# Mutating a minibinder against a DUF2604 protein

The target was a DUF2604 domain-containing protein from Hyphomicrobiales, possibly just one domain of it.

Target sequence: MKKPDKTSPEATAHATGSKNKVTLTIVVNGEPVSVEANLNAPLNTVITKALAESGNVGQPPENWELKDEAGNVLDASKKIGDLGLASGVKLFLSLKAGAAG

Starting minibinder, 81 residues: SDALVERQSRILDALIERIPGLTLEELQNALKAVTDAHEAFAAVSKGTPKEKALESKFYHVLNKLMYYIDIREEEEARAAQ

Co-folded model of the target and the binder:
Amino acid sequence: MKKPDKTSPEATAHATGSKNKVTLTIVVNGEPVSVEANLNAPLNTVITKALAESGNVGQPPENWELKDEAGNVLDASKKIGDLGLASGVKLFLSLKAGAAG
Amino acid sequence: SDALVERQSRILDALIERIPGLTLEELQNALKAVTDAHEAFAAVSKGTPKEKALESKFYHVLNKLMYYIDIREEEEARAAQ
């Protein structure tokens, strides 16, 4: 079905012009932030965006890791679209073990 | 090898200069190509200082590509209205 044209702010932010985007919820220090990710980019780019959005600038992105809700560490070098992330999934961003060294 | 790292670094430097002038299609193709190159590099990287510098350059280029893709998508969406 083709929807009638309208210019709602949500429609403009949601899918205007591209199907290569997904919005992820990234929890940093217990605080969720929304990150718009490009499915054709490596997952590591989400780390960079989430740190910027949350004001976490004390450690470089390579010292952080993303985990799913089950606690599995995701391979940040992989293309986001290849990870099979479900819509609405929360990911958890934390410093790697030993990063304080 | 150092020669491969230097070659990839020069390719990324040249792309950085071109990005502001690329069309949306060219930016999307560049994003896919850089992402593929990054994955191949990550598979063989040993984490030497030169390789870490190249890794950082990869992410700088990827972020710049995504920034300009967002700009071009807005431009095309406005032109289609």
């Amino acid at each position: 079905m083709k929807k009638p044209d309208k210019t709602s702010p949500e429609a403009t932010a949601h899918a205007t012009g591209s199907k290569n985007k997904v919005t992820l919820t990234i929890v940093v220090n217990g605080e969720p932030v929304s990150v718009e990710a490009n499915l054709n980019a490596p997952l590591n780019t989400v780390i960079t965006k989430a740190l910027a959005e949350s004001g976490n600038v004390g450690q470089p992105p390579e010292n952080w890791e993303l985990k799913d809700e089950a606690g599995n560490v995701l391979d940040a070098s992989k293309k986001i679209g290849d990870l099979g992330l479900a819509s609405g999934v929360k990911l958890f961003l934390s410093l790697k073990a030993g990063a304080a060294g | 090898s150092d020669a491969l790292v230097e070659r990839q670094s020069r390719i990324l430097d040249a792309l950085i200069e071109r990005i502001p002038g690329l069309t949306l299609e060219e930016l999307q193709n560049a994003l896919k190509a850089v992402t593929d190159a990054h994955e191949a590099f990550a598979a063989v990287s040993k984490g030497t200082p030169k390789e870490k510098a190249l890794e950082s350059k990869f992410y700088h280029v990827l972020n710049k590509l995504m920034y300009y893709i967002d700009i071009r998508e807005e431009e095309e969406a406005r032109a289609a209205q």

The site centred on the target loop Asn40, Ala41 and Pro42, followed by helical Asn44 and Thr45. It also took in strand residues Lys21 and Asn38 and a loop carrying Ser77, Lys78 and Lys79. The binder faced it with helices 2 and 3.

All structures were modelled, and the binding outcomes were predicted from them rather than measured. Each step mutated the incumbent, the best design so far.

## Lys21 and the Asn40 loop

Step 1, Glu73Arg, changed a helix 3 residue that formed a salt bridge with target Lys21 and a hydrogen bond with Ser18. The variant was expected to fall far short of the incumbent in binding. No reliable pose emerged, plausibly because attraction to the lysine had become repulsion.

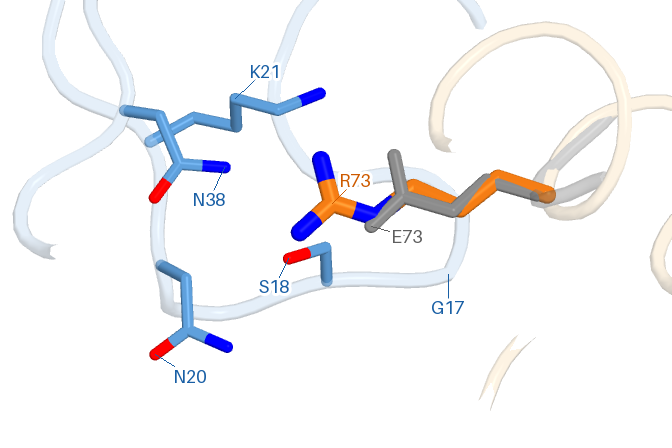
Glu73Arg overlaid on the earlier pose, with the old side chain gray, the new one orange and target residues, including Ser18 and Lys21, blue. Throughout, dashed lines are the polar contacts of just the one model drawn; the description keeps to bonds found in a majority of the models.

Step 2 was Thr35Ser in helix 2, where threonine hydrogen-bonded to the backbone of target Asn40 and lay against Asn40, Ala41 and Pro42. Predicted binding was superior, and the variant became the incumbent. Serine kept the hydrogen bond and touched Pro42 and Lys79, while binder Asp36 gained a salt bridge to Lys79. Losing a methyl group may have let the helix settle differently.

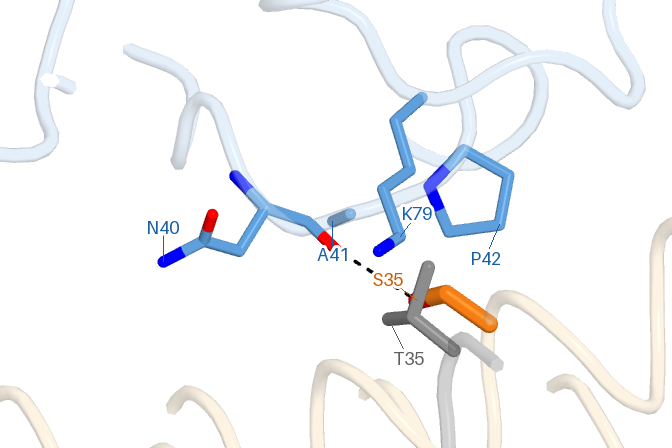
Thr35Ser beside target Asn40, Ala41, Pro42 and Lys79.

Step 3, Glu73Leu, replaced the glutamate still paired with target Lys21. Engagement was likely to be severely impaired. The binder could not be placed with confidence, suggesting that an uncharged side chain could not stand in for the ion pair.

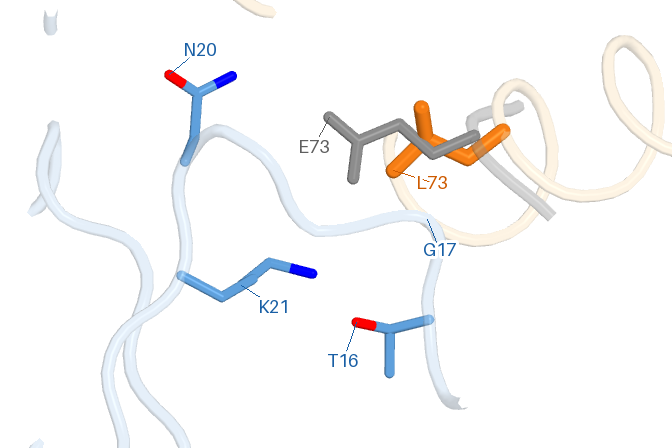
Glu73Leu overlaid on the earlier pose, near target Asn20 and Lys21.

## Around Asn38, Thr45 and Lys21

Step 4 made Met66Gln in helix 3, where methionine rested on target Asn38 and Thr45. Computed affinity decreased sharply. The pose was uncertain; a polar amide may have been costly to bury in place of the thioether.

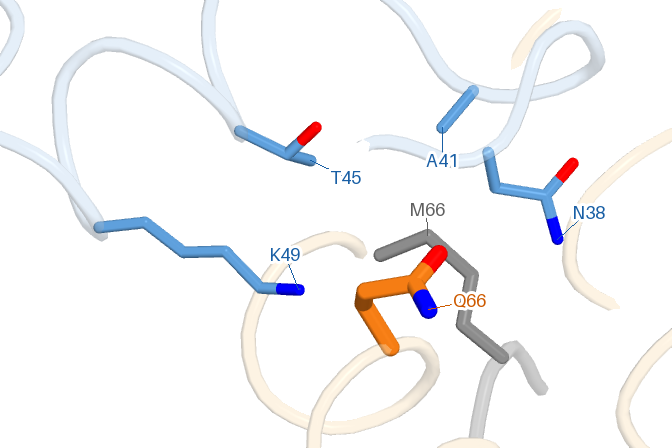
Met66Gln with target Asn38, Ala41, Thr45 and Lys49.

Step 5, Leu31His, altered a helix 2 contact with target Asn38 and Asn40. The variant was expected to trail the incumbent by a wide margin. No dependable complex resulted, perhaps because a flat, polar ring fitted poorly in the leucine's space.

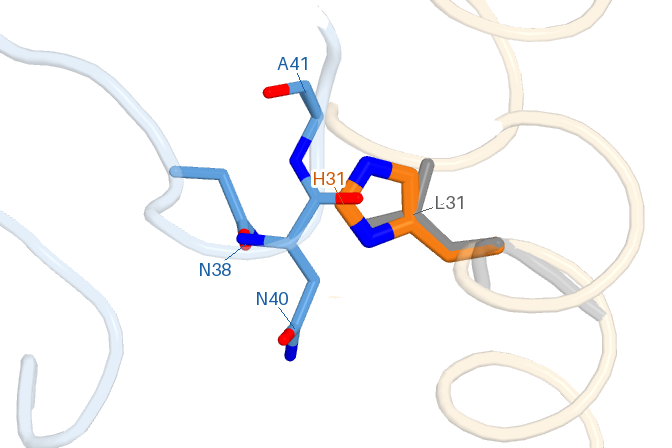
Leu31His overlaid on the earlier pose, with target Asn38, Asn40 and Ala41.

Step 6, Glu73Met, put a flexible, neutral chain in place of the salt bridge partner of target Lys21. Modelled binding was far inferior. No clear pose formed, implying that reach without charge was insufficient.

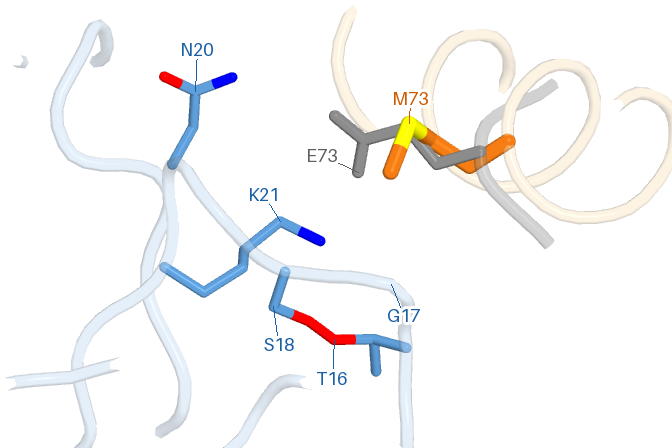
Glu73Met overlaid on the earlier pose, near target Ser18, Asn20 and Lys21.

## The Pro42 and Asn44 surface

Step 7 was His38Tyr in helix 2, where histidine leaned on target Pro42 and Ser77. Engagement was predicted to be greatly enhanced, and the mutation was kept. Tyrosine retained those contacts and hydrogen-bonded to Asn44, probably thanks to its longer reach. Elsewhere, binder Gln28 met target Asn20, and binder Asp70 lay near the like-charged target Glu36.

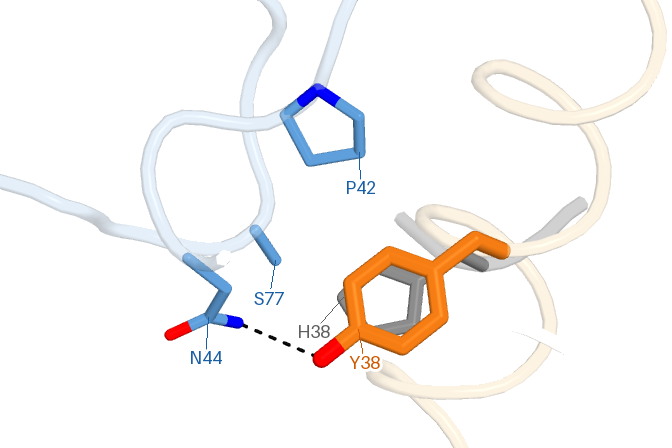
His38Tyr with target Pro42, Asn44 and Ser77.

Step 8 introduced Tyr59Gln/Leu62Phe in helix 3. The tyrosine had touched target Asn44, and the leucine Pro42 and Thr45. Predicted affinity increased, and both mutations were carried forward. Gln59 hydrogen-bonded to Asn44, Phe62 kept the leucine's partners, and binder Tyr38 now also pressed against Asn44. Amide pairing or aromatic packing on proline could have helped, but neither mutation was tested alone.

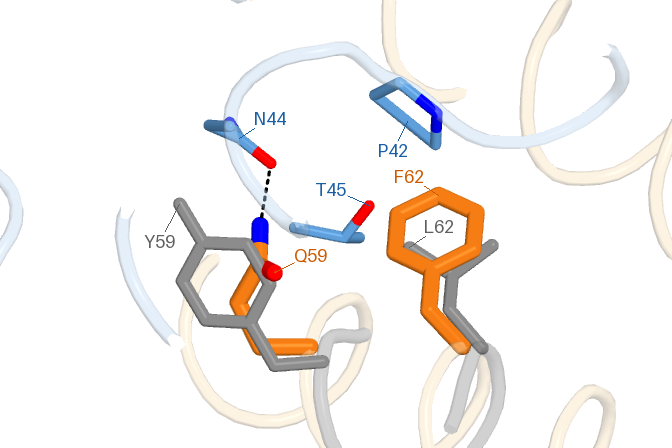
Tyr59Gln/Leu62Phe with target Pro42, Asn44 and Thr45.

Step 9, Tyr38Leu, replaced the ring that spanned target Pro42, Asn44 and Ser77 and hydrogen-bonded to Asn44. The variant was expected to fall well below the incumbent. Leucine reached only Pro42, which binder Ser35 no longer touched. It was apparently too short and could offer no side-chain hydrogen bond.

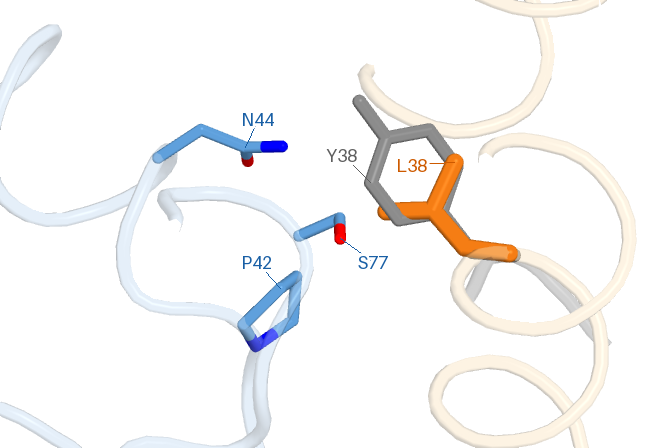
Tyr38Leu beside target Pro42, Asn44 and Ser77.

Step 10, Tyr38Met, exchanged the same ring for an unbranched chain. Against the incumbent, computed binding was much poorer. Methionine only grazed target Asn44, and packing was lost between binder Ser35 and target Pro42 and between binder Glu39 and target Lys78. Flexibility seemed no substitute for a broad ring with a polar tip.

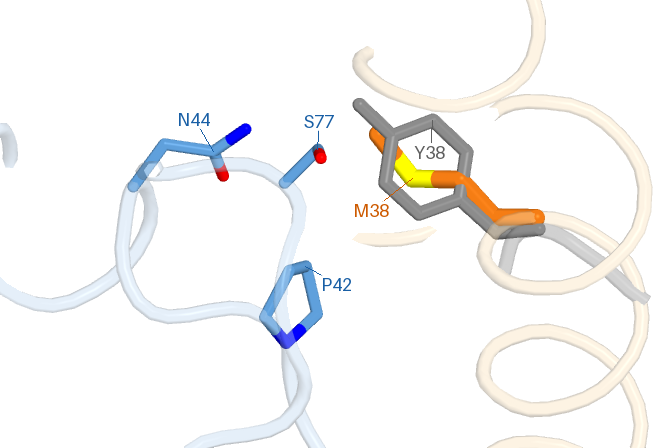
Tyr38Met with target Pro42, Asn44 and Ser77, the old binder overlaid on the new pose.

## A binder loop and the helix 3 face

Step 11, Thr23Ser, changed a binder loop residue with no persistent target contact. Engagement was likely to be preserved, and the incumbent stayed. Serine made no lasting contact either, which presumably explained the tie.

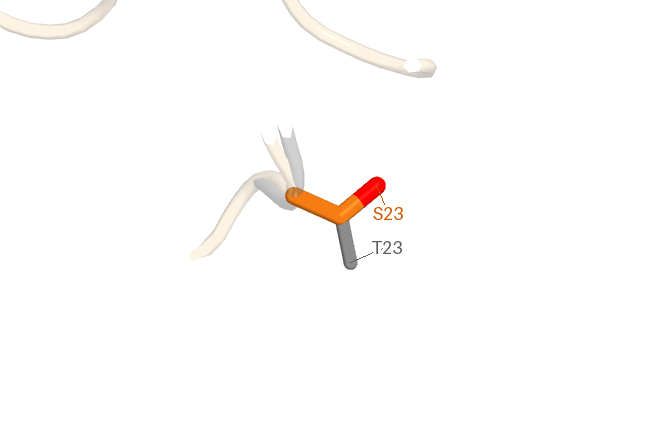
Thr23Ser, the old binder overlaid on the new pose, with no target residue near enough to draw.

Step 12, Glu73Trp, swapped the acid paired with target Lys21 for a large aromatic. Predicted affinity dropped steeply. Tryptophan lay against target Gly17 and the pose shifted, parting binder Gln28 from target Asn20 and binder Ser35 from target Pro42. The missing negative charge was again the likeliest cause.

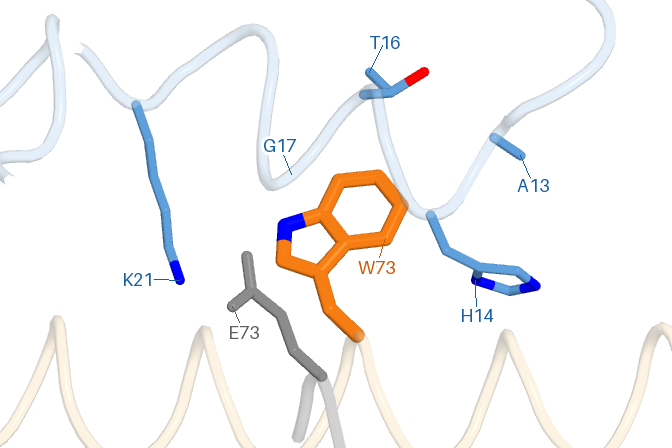
Glu73Trp near target His14, Thr16, Gly17 and Lys21.

Step 13 combined Tyr38Leu/Phe62Lys. Both rings had covered target Pro42, with tyrosine also meeting Asn44 and Ser77, and phenylalanine Thr45. The variant was expected to bind far more weakly than the incumbent. Its placement was unreliable. Burying a charge may have hurt, but Tyr38Leu had already caused a large predicted loss by itself.

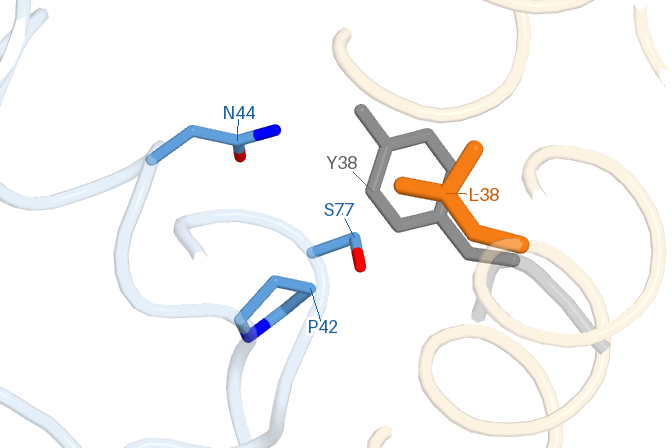
Tyr38Leu overlaid on the earlier pose, with target Pro42, Asn44 and Ser77.

Step 14 was Met66Tyr, at a methionine that by then touched only target Thr45. Modelled binding was inferior. Yet tyrosine contacted target Ala37, Asn38, Ala41, Thr45 and Lys49, hydrogen-bonding to Thr45 and the Asn38 backbone. These richer contacts did not explain the loss.

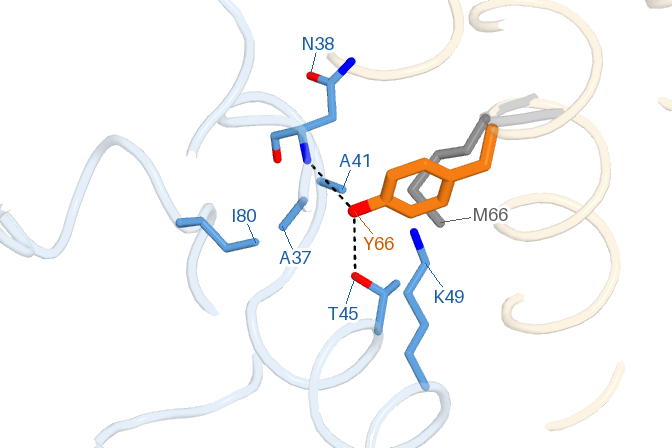
Met66Tyr among target Ala37, Asn38, Ala41, Thr45 and Lys49, the old binder overlaid on the new pose.

## The Lys78 loop and the helix 2 face

Step 15, Glu39Thr, replaced a glutamate that lay along target Lys78 and formed a salt bridge with it, close to the like-charged Asp82. Engagement was predicted to be about the same, so the incumbent remained. Threonine still touched Lys78 and hydrogen-bonded to the Ser77 backbone, while binder Asp36 came near target Asp82. Gains and losses may have cancelled.

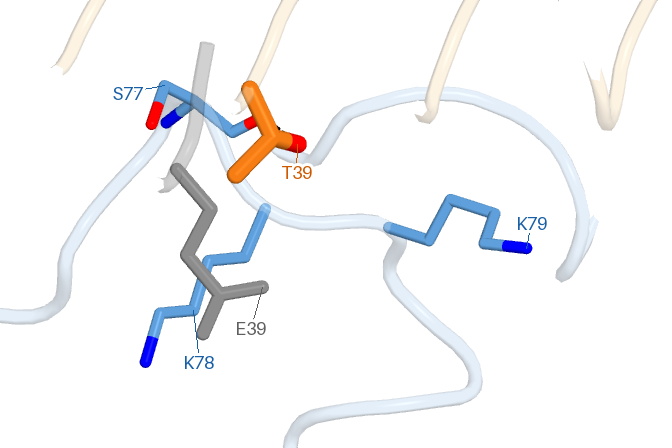
Glu39Thr with target Ser77, Lys78 and Lys79.

Step 16 made Gln28Glu/Ala42Ser. The glutamine had touched target Asn20 and hydrogen-bonded to Asn40, while the alanine just brushed Ser77. Computed affinity held, and neither mutation was adopted. Glu28 hydrogen-bonded to target Asn20, Asn38 and Asn40, and Ser42 stayed marginal. The cost of stripping water from a carboxylate may have offset the added bonds.

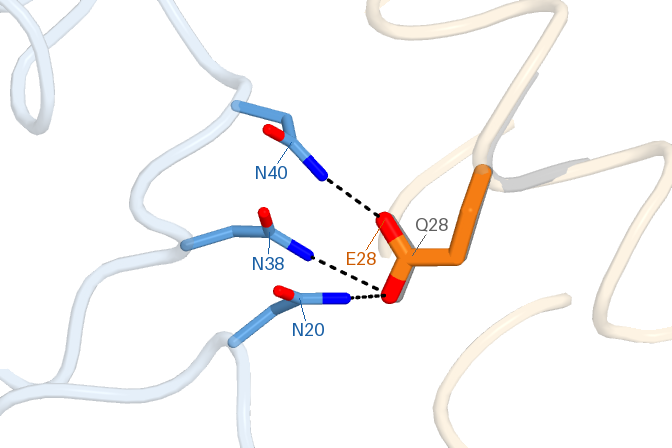
Gln28Glu with target Asn20, Asn38 and Asn40.

Step 17, Glu39Phe, put a ring where glutamate paired with target Lys78. The variant was expected to fall far behind the incumbent. Phenylalanine contacted target Pro42, Ser77, Lys78 and Lys79, and binder Met66 regained target Asn38. However, binder Gln28 lost target Asn20 and Asn40, and binder Leu31 lost target Ala41. Since threonine had managed without the salt bridge, bulk probably disturbed the seating of helix 2.

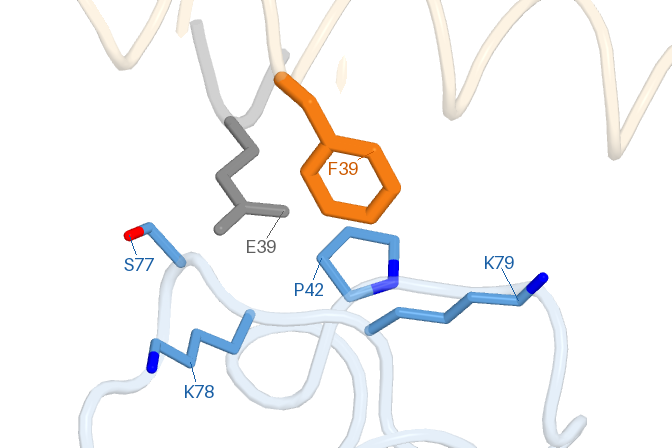
Glu39Phe with target Pro42, Ser77, Lys78 and Lys79.

Step 18, Tyr38Leu/Phe62Met, replaced the rings that together covered target Pro42, Asn44, Thr45 and Ser77. Predicted binding was far inferior. Leu38 made no stable contact and Met62 reached only Pro42. Binder Ser35 left Pro42, and binder Gln59 lost its hydrogen bond to Asn44. Losing the tyrosine could have sufficed, so the effect of Phe62Met remained unclear.

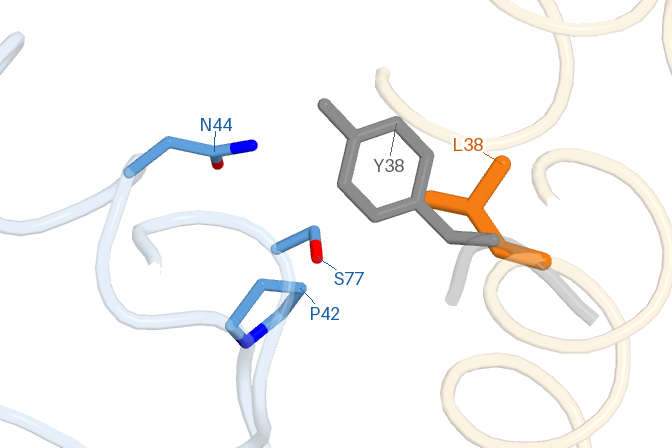
Tyr38Leu near target Pro42, Asn44 and Ser77.

## The whole interface

The best design was the incumbent from step 8, carrying Thr35Ser/His38Tyr/Tyr59Gln/Leu62Phe. It was predicted to bind far better than the start, through a confidently modelled interface.

Final sequence: SDALVERQSRILDALIERIPGLTLEELQNALKAVSDAYEAFAAVSKGTPKEKALESKFQHVFNKLMYYIDIREEEEARAAQ

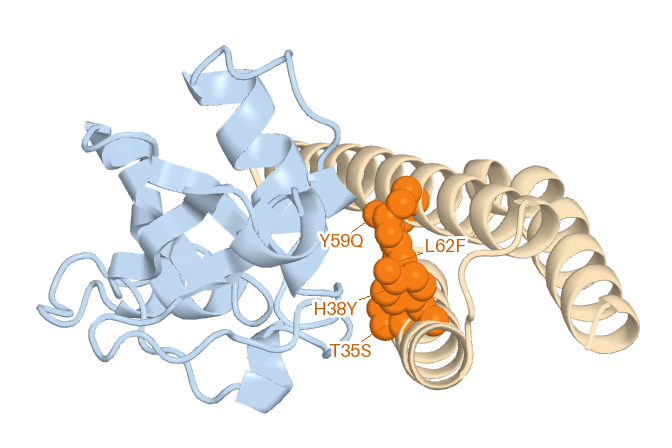
The final complex, with the target pale blue, the binder pale orange and side chains that differ from the start as orange spheres.

The predictions favored tyrosine at binder position 38, covering target Pro42 and Ser77 while hydrogen-bonding to Asn44, and glutamate at 73, paired with target Lys21. Between these anchors they preferred a small serine at 35 against the target's Asn40 backbone, with nonpolar leucine at 31 and methionine at 66. Glutamine at 59 and phenylalanine at 62 were favored as a pair, facing target Asn44, Pro42 and Thr45.

They disfavored leucine or methionine at 38, positive or hydrophobic residues at 73, histidine at 31, and glutamine or tyrosine at 66. Position 39 accepted glutamate or threonine but not bulky phenylalanine. At both 39 and 66, a larger side chain touched more of the target and still lowered predicted affinity.